The target is the CUB domain of the Cubilin homolog from Drosophila melanogaster.

Target sequence: CNGMLSAQSGRLRYPPEGTGYEHNAQCAWVIRTNESLVVNVTFNSFDVEDSTECRFDWLQINDGRSAAAQIIGRYCGNHLPHGGNIVSSGNQLYLWFRSDNSTAKEGFDLTWNSM

Starting nanobody, numbered sequentially: EVQLVESGGGLVQPGGSLTLSCAASGSGYIVIITAWYRQAPGKKRELVAGIKRDGRAVYMDSVKGRFTISRDNAKNSVYLQMNSLRAEDTAVYYCAAVFQSIRNPLYRFVYWGQGTLVTVSS

The predicted pose of the binder on its target:
Amino acid sequence: CNGMLSAQSGRLRYPPEGTGYEHNAQCAWVIRTNESLVVNVTFNSFDVEDSTECRFDWLQINDGRSAAAQIIGRYCGNHLPHGGNIVSSGNQLYLWFRSDNSTAKEGFDLTWNSM
Amino acid sequence: EVQLVESGGGLVQPGGSLTLSCAASGSGYIVIITAWYRQAPGKKRELVAGIKRDGRAVYMDSVKGRFTISRDNAKNSVYLQMNSLRAEDTAVYYCAAVFQSIRNPLYRFVYWGQGTLVTVSS
């Protein structure tokens, strides 16, 4: 559940089988496009265990190539992140997912394209 | 509130030229990228050319050497000069701009124009 996603567009579904995410997951993805473009992400679905300040399960999205980049947001619950759409400032977007040892939800499904 | 105005489409003979224009602006926002896309009937929308605020540009392979994208910061305008037009360039051309909020620089969105038809036929 990790990867460099370099196609001009695509879909990221986690978990890929749609049976709920694993306990104790640590997953990271980088979406990378042409250096003169930006990454435009649209969420199709999102369901991650809700908690105060998303301290148990989360999807965090950074505006850059790693967790050191500017954080756009950390998301949990069953509302689409960032109103359903996130646009990077540069050509890379970093996503990392963490789950604890308890209740798992359906995870997320997104598409991206280069702008 | 943002706005985006496209112009310049029309009918042209093969080998001819057209210039498309896109003026994109909004109070409280900067435009970080402006791009032209095109969509022919029955096909997916595809990137034609894009230009960053700093002037760096990208082109799809099939238009390199024939199309030039440029920007005029004073007019908040981006131009696509299309030369040596071919029948396969026939499509609706869309301007799209990525706006970034000045007050909240993490907030960005894509705003699309209504499209302008370019027809290349003899």
């Amino acid at each position: 559940c990790n990867g460099m996603l370099s196609a001009q567009s695509g879909r990221l579904r986690y978990p890929p089988e749609g049976t709920g995410y694993e306990h104790n997951a640590q997953c990271a993805w980088v979406i990378r496009t042409n250096e003169s473009l930006v990454v435009n992400v649209t969420f199709n679905s999102f369901d991650v265990e809700d908690s105060t300040e998303c301290r148990f399960d989360w999807l965090q999205i950074n505006d850059g190539r790693s967790a050191a980049a500017q954080i756009i947001g950390r998301y949990c619950g069953n509302h689409l992140p960032h109103g359903g759409n996130i646009v990077s400032s540069g050509n890379q977007l970093y996503l990392w997912f963490r789950s604890d040892n308890s209740t798992a939800k359906e995870g997320f499904d997104l598409t991206w394209n280069s702008m | 509130e943002v706005q985006l105005v496209e112009s310049g489409g029309g009918l042209v003979q093969p080998g001819g030229s057209l210039t498309l224009s896109c003026a994109a602006s909004g109070s409280g926002y900067i435009v970080i990228i402006t791009a032209w896309y095109r969509q022919a009937p029955g096909k997916k929308r595809e990137l034609v050319a894009g230009i960053k605020r700093d002037g760096r540009a990208v082109y799809m392979d099939s238009v390199k050497g024939r199309f030039t994208i440029s920007r005029d910061n004073a007019k908040n305008s981006v131009y696509l000069q299309m030369n040596s037009l071919r029948a396969e360039d026939t499509a609706v051309y869309y301007c799209a701009a990525v706006f970034q909020s000045i007050r909240n620089p993490l907030y960005r969105f894509v705003y699309w124009g209504q499209g302008t038809l370019v027809t290349v036929s003899s």

All structures and binding effects here are model predictions, and experiments might show something different.

## Candidate 1

What does R108->D do in the binder's CDR3?

Result: It is predicted to impair binding severely. Arginine forms a salt bridge with target D63 and hydrogen-bonds to the target's V87 backbone. With aspartate, no reliable complex emerges, plausibly because D63 repels it.

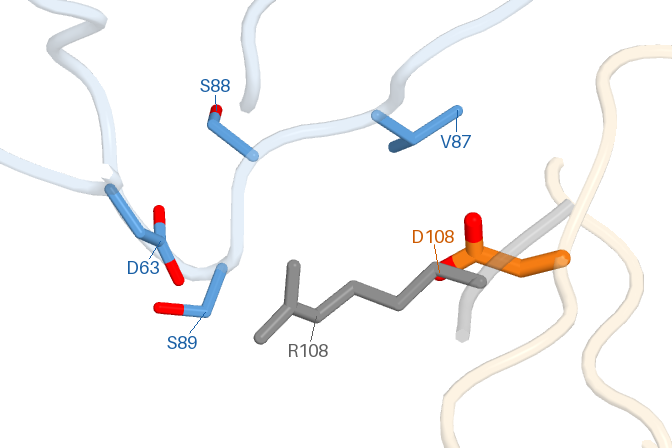
R108->D near target D63, V87, S88 and S89, with the old side chain gray, the new one orange and target residues blue. Each close-up shows one of several predicted models, with close polar atoms joined by dashes; some don't hold up in repeat predictions, and the text doesn't count them.

## Candidate 2

How does K52->N in CDR2 fare?

Result: It is predicted to improve binding and gives the new working design. Lysine's hydrogen bond to the target's E35 backbone disappears, asparagine only grazes target S36, and binder L47 leaves target L37. These losses do not explain the gain.

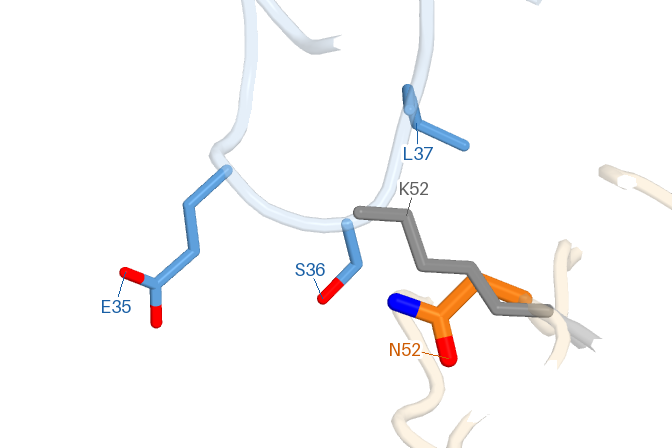
K52->N near target E35, S36 and L37.

## Candidate 3

What follows from I32->R + V58->L + R108->Y, one swap in each CDR?

Result: This is expected to be a much weaker binder, with no dependable placement on the target. Binder I32 and R108 both lie by target S88 and S89, so two bulky replacements may disturb that patch, though neither is isolated.

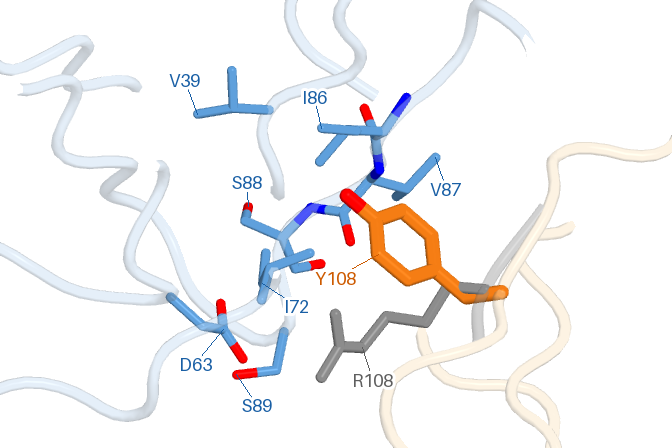
R108->Y laid onto the working design's pose, near target D63, V87, S88 and S89.

## Candidate 4

How does CDR2 respond to N52->R + R56->F + V58->T?

Result: The candidate scores far below the working design. All three new side chains meet target S36, but binder R56's salt bridge to target E35 and V58's packing against target N34 and L37 are gone. Those losses may outweigh the new contacts.

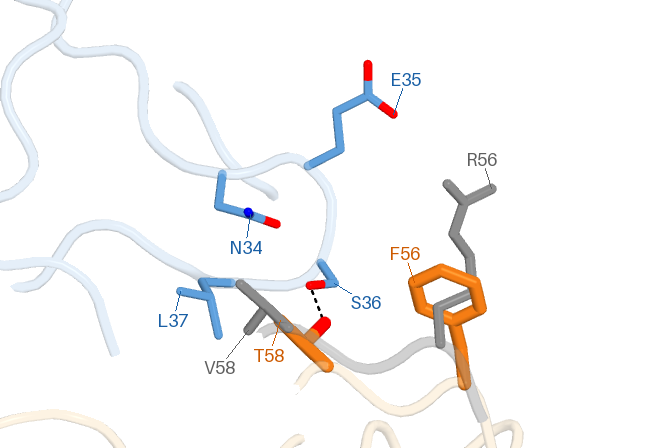
V58->T and R56->F near target N34, E35, S36 and L37.

## Candidate 5

What happens with V98->W in CDR3?

Result: It is predicted to diminish binding sharply. Valine nestles against target V38 and M115, whereas the tryptophan variant cannot be placed with confidence. The large ring probably lacks room.

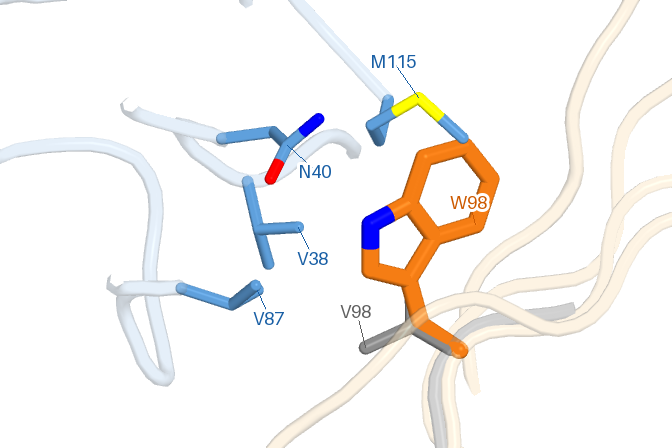
V98->W laid onto the working design's pose, near target V38 and M115.

## Candidate 6

What is the effect of R108->F?

Result: The candidate is predicted to bind more weakly. Phenylalanine still rests against target V87 and S89 but gives up the D63 salt bridge, the V87 hydrogen bond and the S88 contact. A new hydrogen bond from binder Y37 to target N113 apparently cannot compensate.

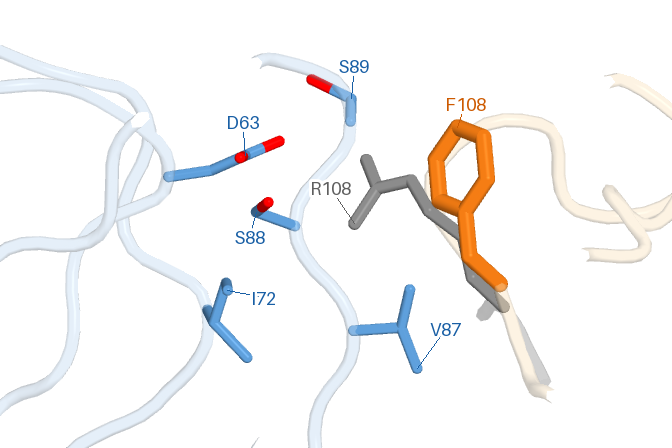
R108->F near target D63, V87, S88 and S89.

## Candidate 7

How does V58->L fare alone?

Result: It scores below the working design. Leucine keeps valine's contacts with target N34 and L37 and adds S36, while binder L47 regains target L37. Elsewhere, binder L106 loses target Q70, suggesting that extra bulk in CDR2 shifts the fit of CDR3.

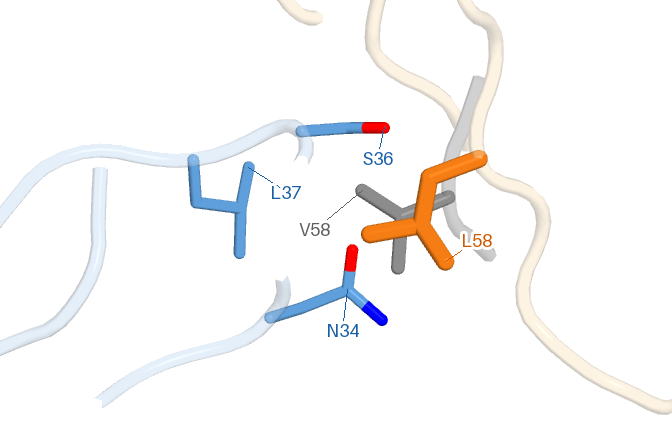
V58->L near target N34, S36 and L37.

## Candidate 8

What does R108->L do?

Result: Predicted binding is about the same, and the working design keeps arginine. Leucine loses both polar bonds but preserves packing against target V87, S88 and S89, while binder L106 reaches target D63. The salt bridge therefore seems dispensable when this patch stays covered.

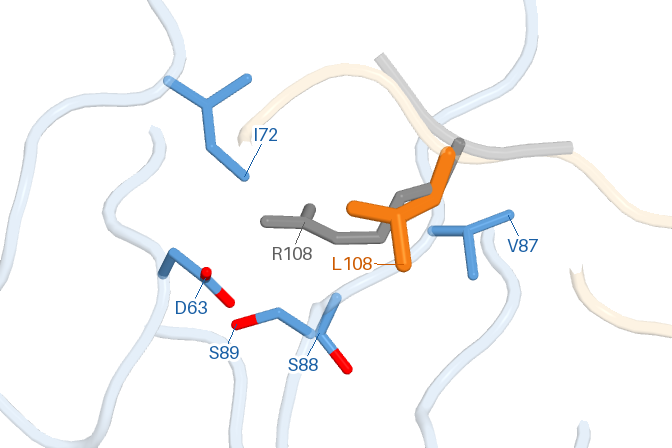
R108->L near target D63, V87, S88 and S89.

## Candidate 9

What follows from V110->W in CDR3?

Result: It is predicted to impair binding greatly. Valine touches target N40 and M115, while tryptophan keeps only M115. Binder framework residues Y37 and W112 both lose that methionine, as though the ring crowds them away.

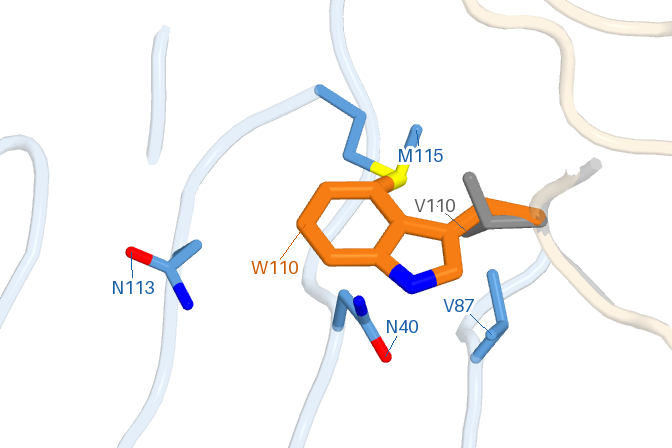
V110->W near target N40, V87 and M115.

## Candidate 10

How does N52->F + L106->H + R108->E compare?

Result: It scores far below the working design and yields no trustworthy binding pose. Glutamate replaces the arginine paired with target D63, so charge repulsion is plausible. The swaps beside target S36 and Q70 may also contribute.

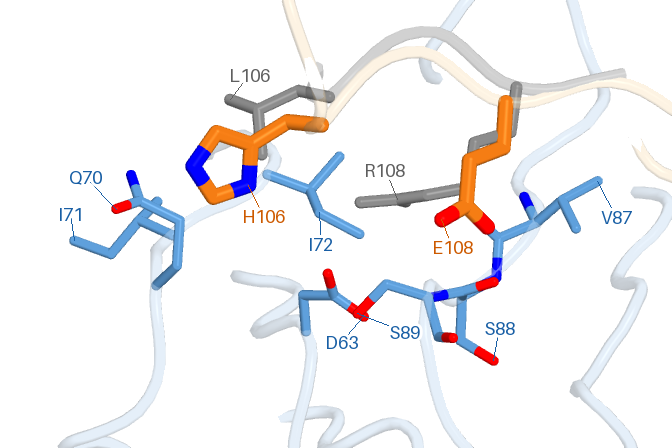
R108->E and L106->H laid onto the working design's pose, near target D63, Q70 and V87.

## Candidate 11

What happens with A96->N + V98->Y + R108->M in CDR3?

Result: This is expected to be a far weaker binder, and its position on the target is uncertain. Tyrosine may overfill valine's space by target V38 and M115, as tryptophan seems to, but the three effects cannot be separated.

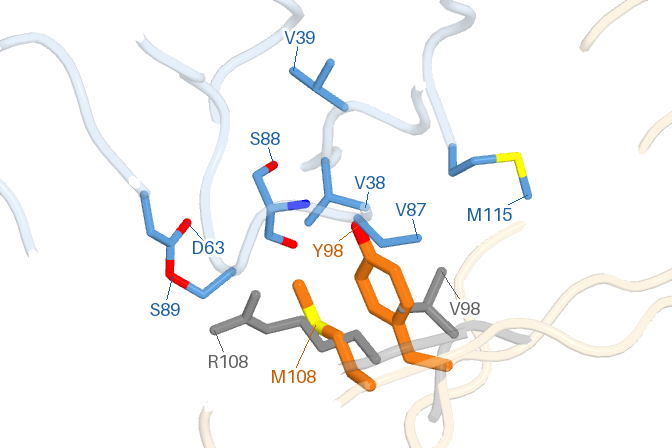
R108->M and V98->Y laid onto the working design's pose, near target V38, D63, V87 and M115.

## Candidate 12

What is the effect of N52->E + L106->V + V110->I?

Result: The candidate is predicted to bind much more weakly. Binder E52 gains a hydrogen bond to target S36, position 106 trades target Q70 for I72, and isoleucine keeps target N40 and M115. These modest changes leave the large drop unexplained.

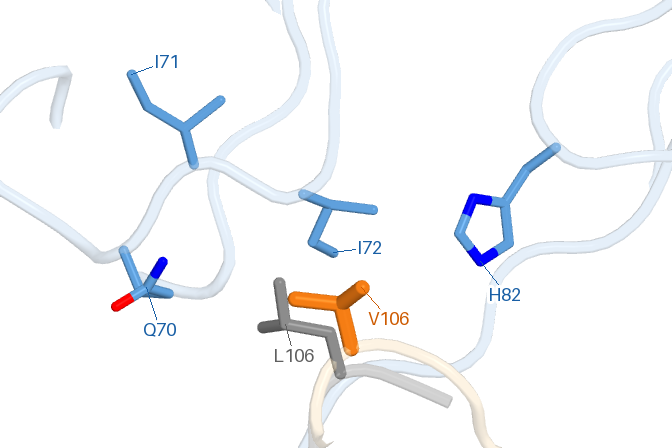
L106->V near target Q70 and I72.

## Candidate 13

How does V58->Q fare?

Result: It is predicted to diminish binding. Glutamine retains packing against target N34 and L37 and even hydrogen-bonds to N34. Since leucine also falls short, this position may disfavor longer side chains, whether polar or nonpolar.

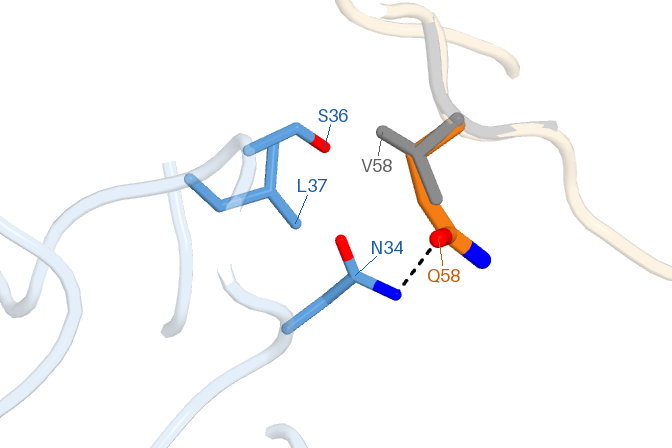
V58->Q near target N34, S36 and L37.

## Candidate 14

What does I33->N do in CDR1?

Result: It is predicted to boost binding and joins K52->N in the working design. Isoleucine simply lies against target L37 and V38. Asparagine keeps V38, touches M115 and hydrogen-bonds to the target backbone at S36 and M115, probably anchoring both segments. Binder A35 and A96 now contact target M115 in place of Y37 and W112.

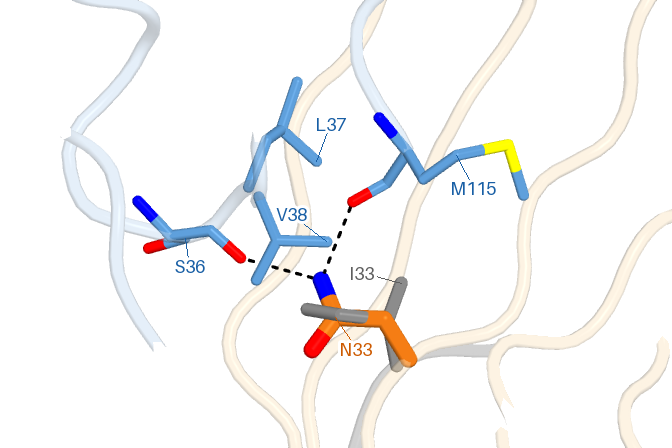
I33->N near target S36, L37, V38 and M115.

## Candidate 15

What follows from G50->R + R56->K + A96->V?

Result: The candidate scores far below the working design. Binder R50 reaches target L37, S114 and M115, and K56 pairs with target E35. However, binder N33 loses its packing and its bond to target S36. Arginine in glycine's place may be pushing it aside.

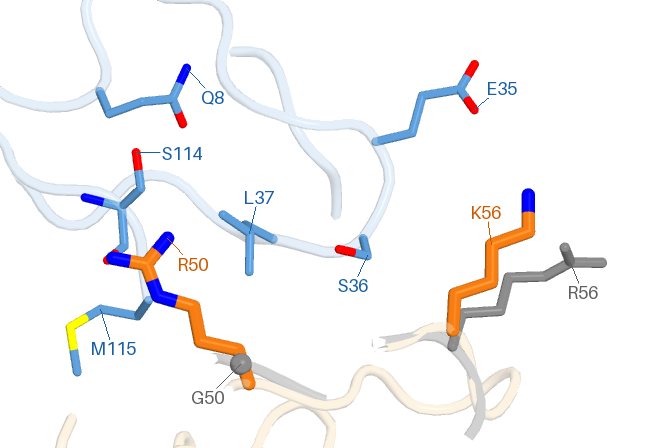
G50->R and R56->K near target E35, L37, S114 and M115.

## Candidate 16

What happens with V110->Y?

Result: It is predicted to impair binding severely. Tyrosine keeps valine's contacts with target N40 and M115, but binder N33 and A35 lose M115, and Y37 loses its bond to target N113. Again, a large ring here appears to displace other contacts.

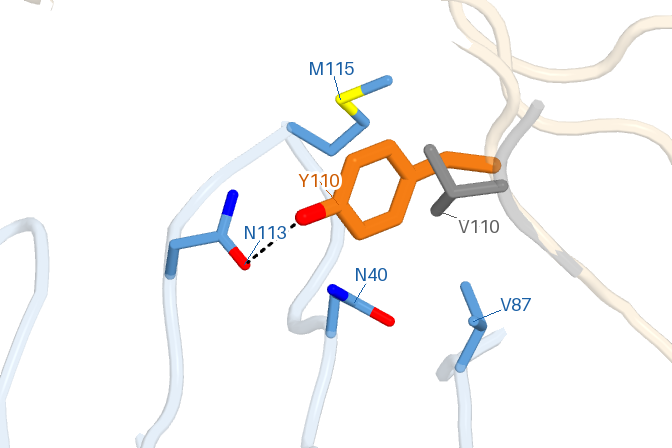
V110->Y near target N40, N113 and M115.

## Candidate 17

How does N33->R + T34->S + V58->A compare?

Result: It is expected to be a much weaker binder. Arginine preserves both of asparagine's backbone bonds, and position 34 makes no lasting contact either way. Alanine only brushes target S36, while binder A35 loses target M115 and Y37 loses target N113. Arginine's bulk may shift the fit, but no swap is isolated.

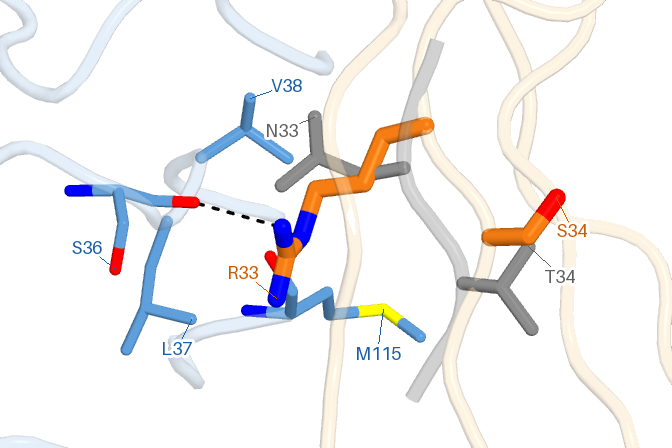
N33->R and T34->S near target S36, L37, V38 and M115.

## Candidate 18

How does CDR2 respond to N52->R + R56->S + V58->A?

Result: The candidate is predicted to bind more tightly and becomes the working design. Binder R52 hydrogen-bonds to the target's E35 backbone, both S56 and the A57 backbone bond to target S36, and A58 keeps target N34 and L37. Candidate 4 also carries R52, so the smaller neighbors may be what lets this loop settle, though credit belongs to the combination.

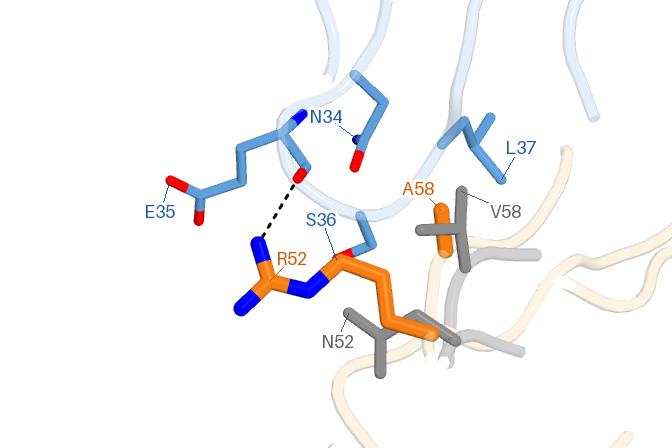
V58->A and N52->R near target N34, E35, S36 and L37.

## The resulting design

Candidate 18 is the overall best and is predicted to bind far more tightly than the starting nanobody, with a confidently modelled interface. It carries I33->N + K52->R + R56->S + V58->A.

Final sequence: EVQLVESGGGLVQPGGSLTLSCAASGSGYIVINTAWYRQAPGKKRELVAGIRRDGSAAYMDSVKGRFTISRDNAKNSVYLQMNSLRAEDTAVYYCAAVFQSIRNPLYRFVYWGQGTLVTVSS

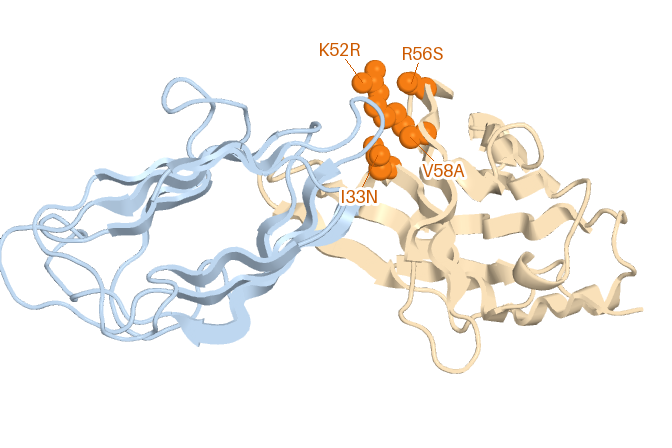
The whole final complex, with the target pale blue, the binder pale orange and side chains that differ from the start as orange spheres.

## What this target wants

The predictions favor a close fit around target M115, shared by binder N33, A35, Y37, V98, V110 and W112. Valine suits positions 98 and 110, where large aromatic rings are best avoided. At position 33, they favor a compact polar side chain that can bond to the target backbone.

Along the target's N34 to L37 loop, the favored arrangement combines binder R52 with small residues at 56 and 58. Leucine and glutamine at 58 fare poorly despite adding contacts.

At binder position 108, the predictions favor covering target V87, S88 and S89, which arginine and leucine do about equally well. Phenylalanine is less suitable, and a negative charge beside target D63 is best avoided.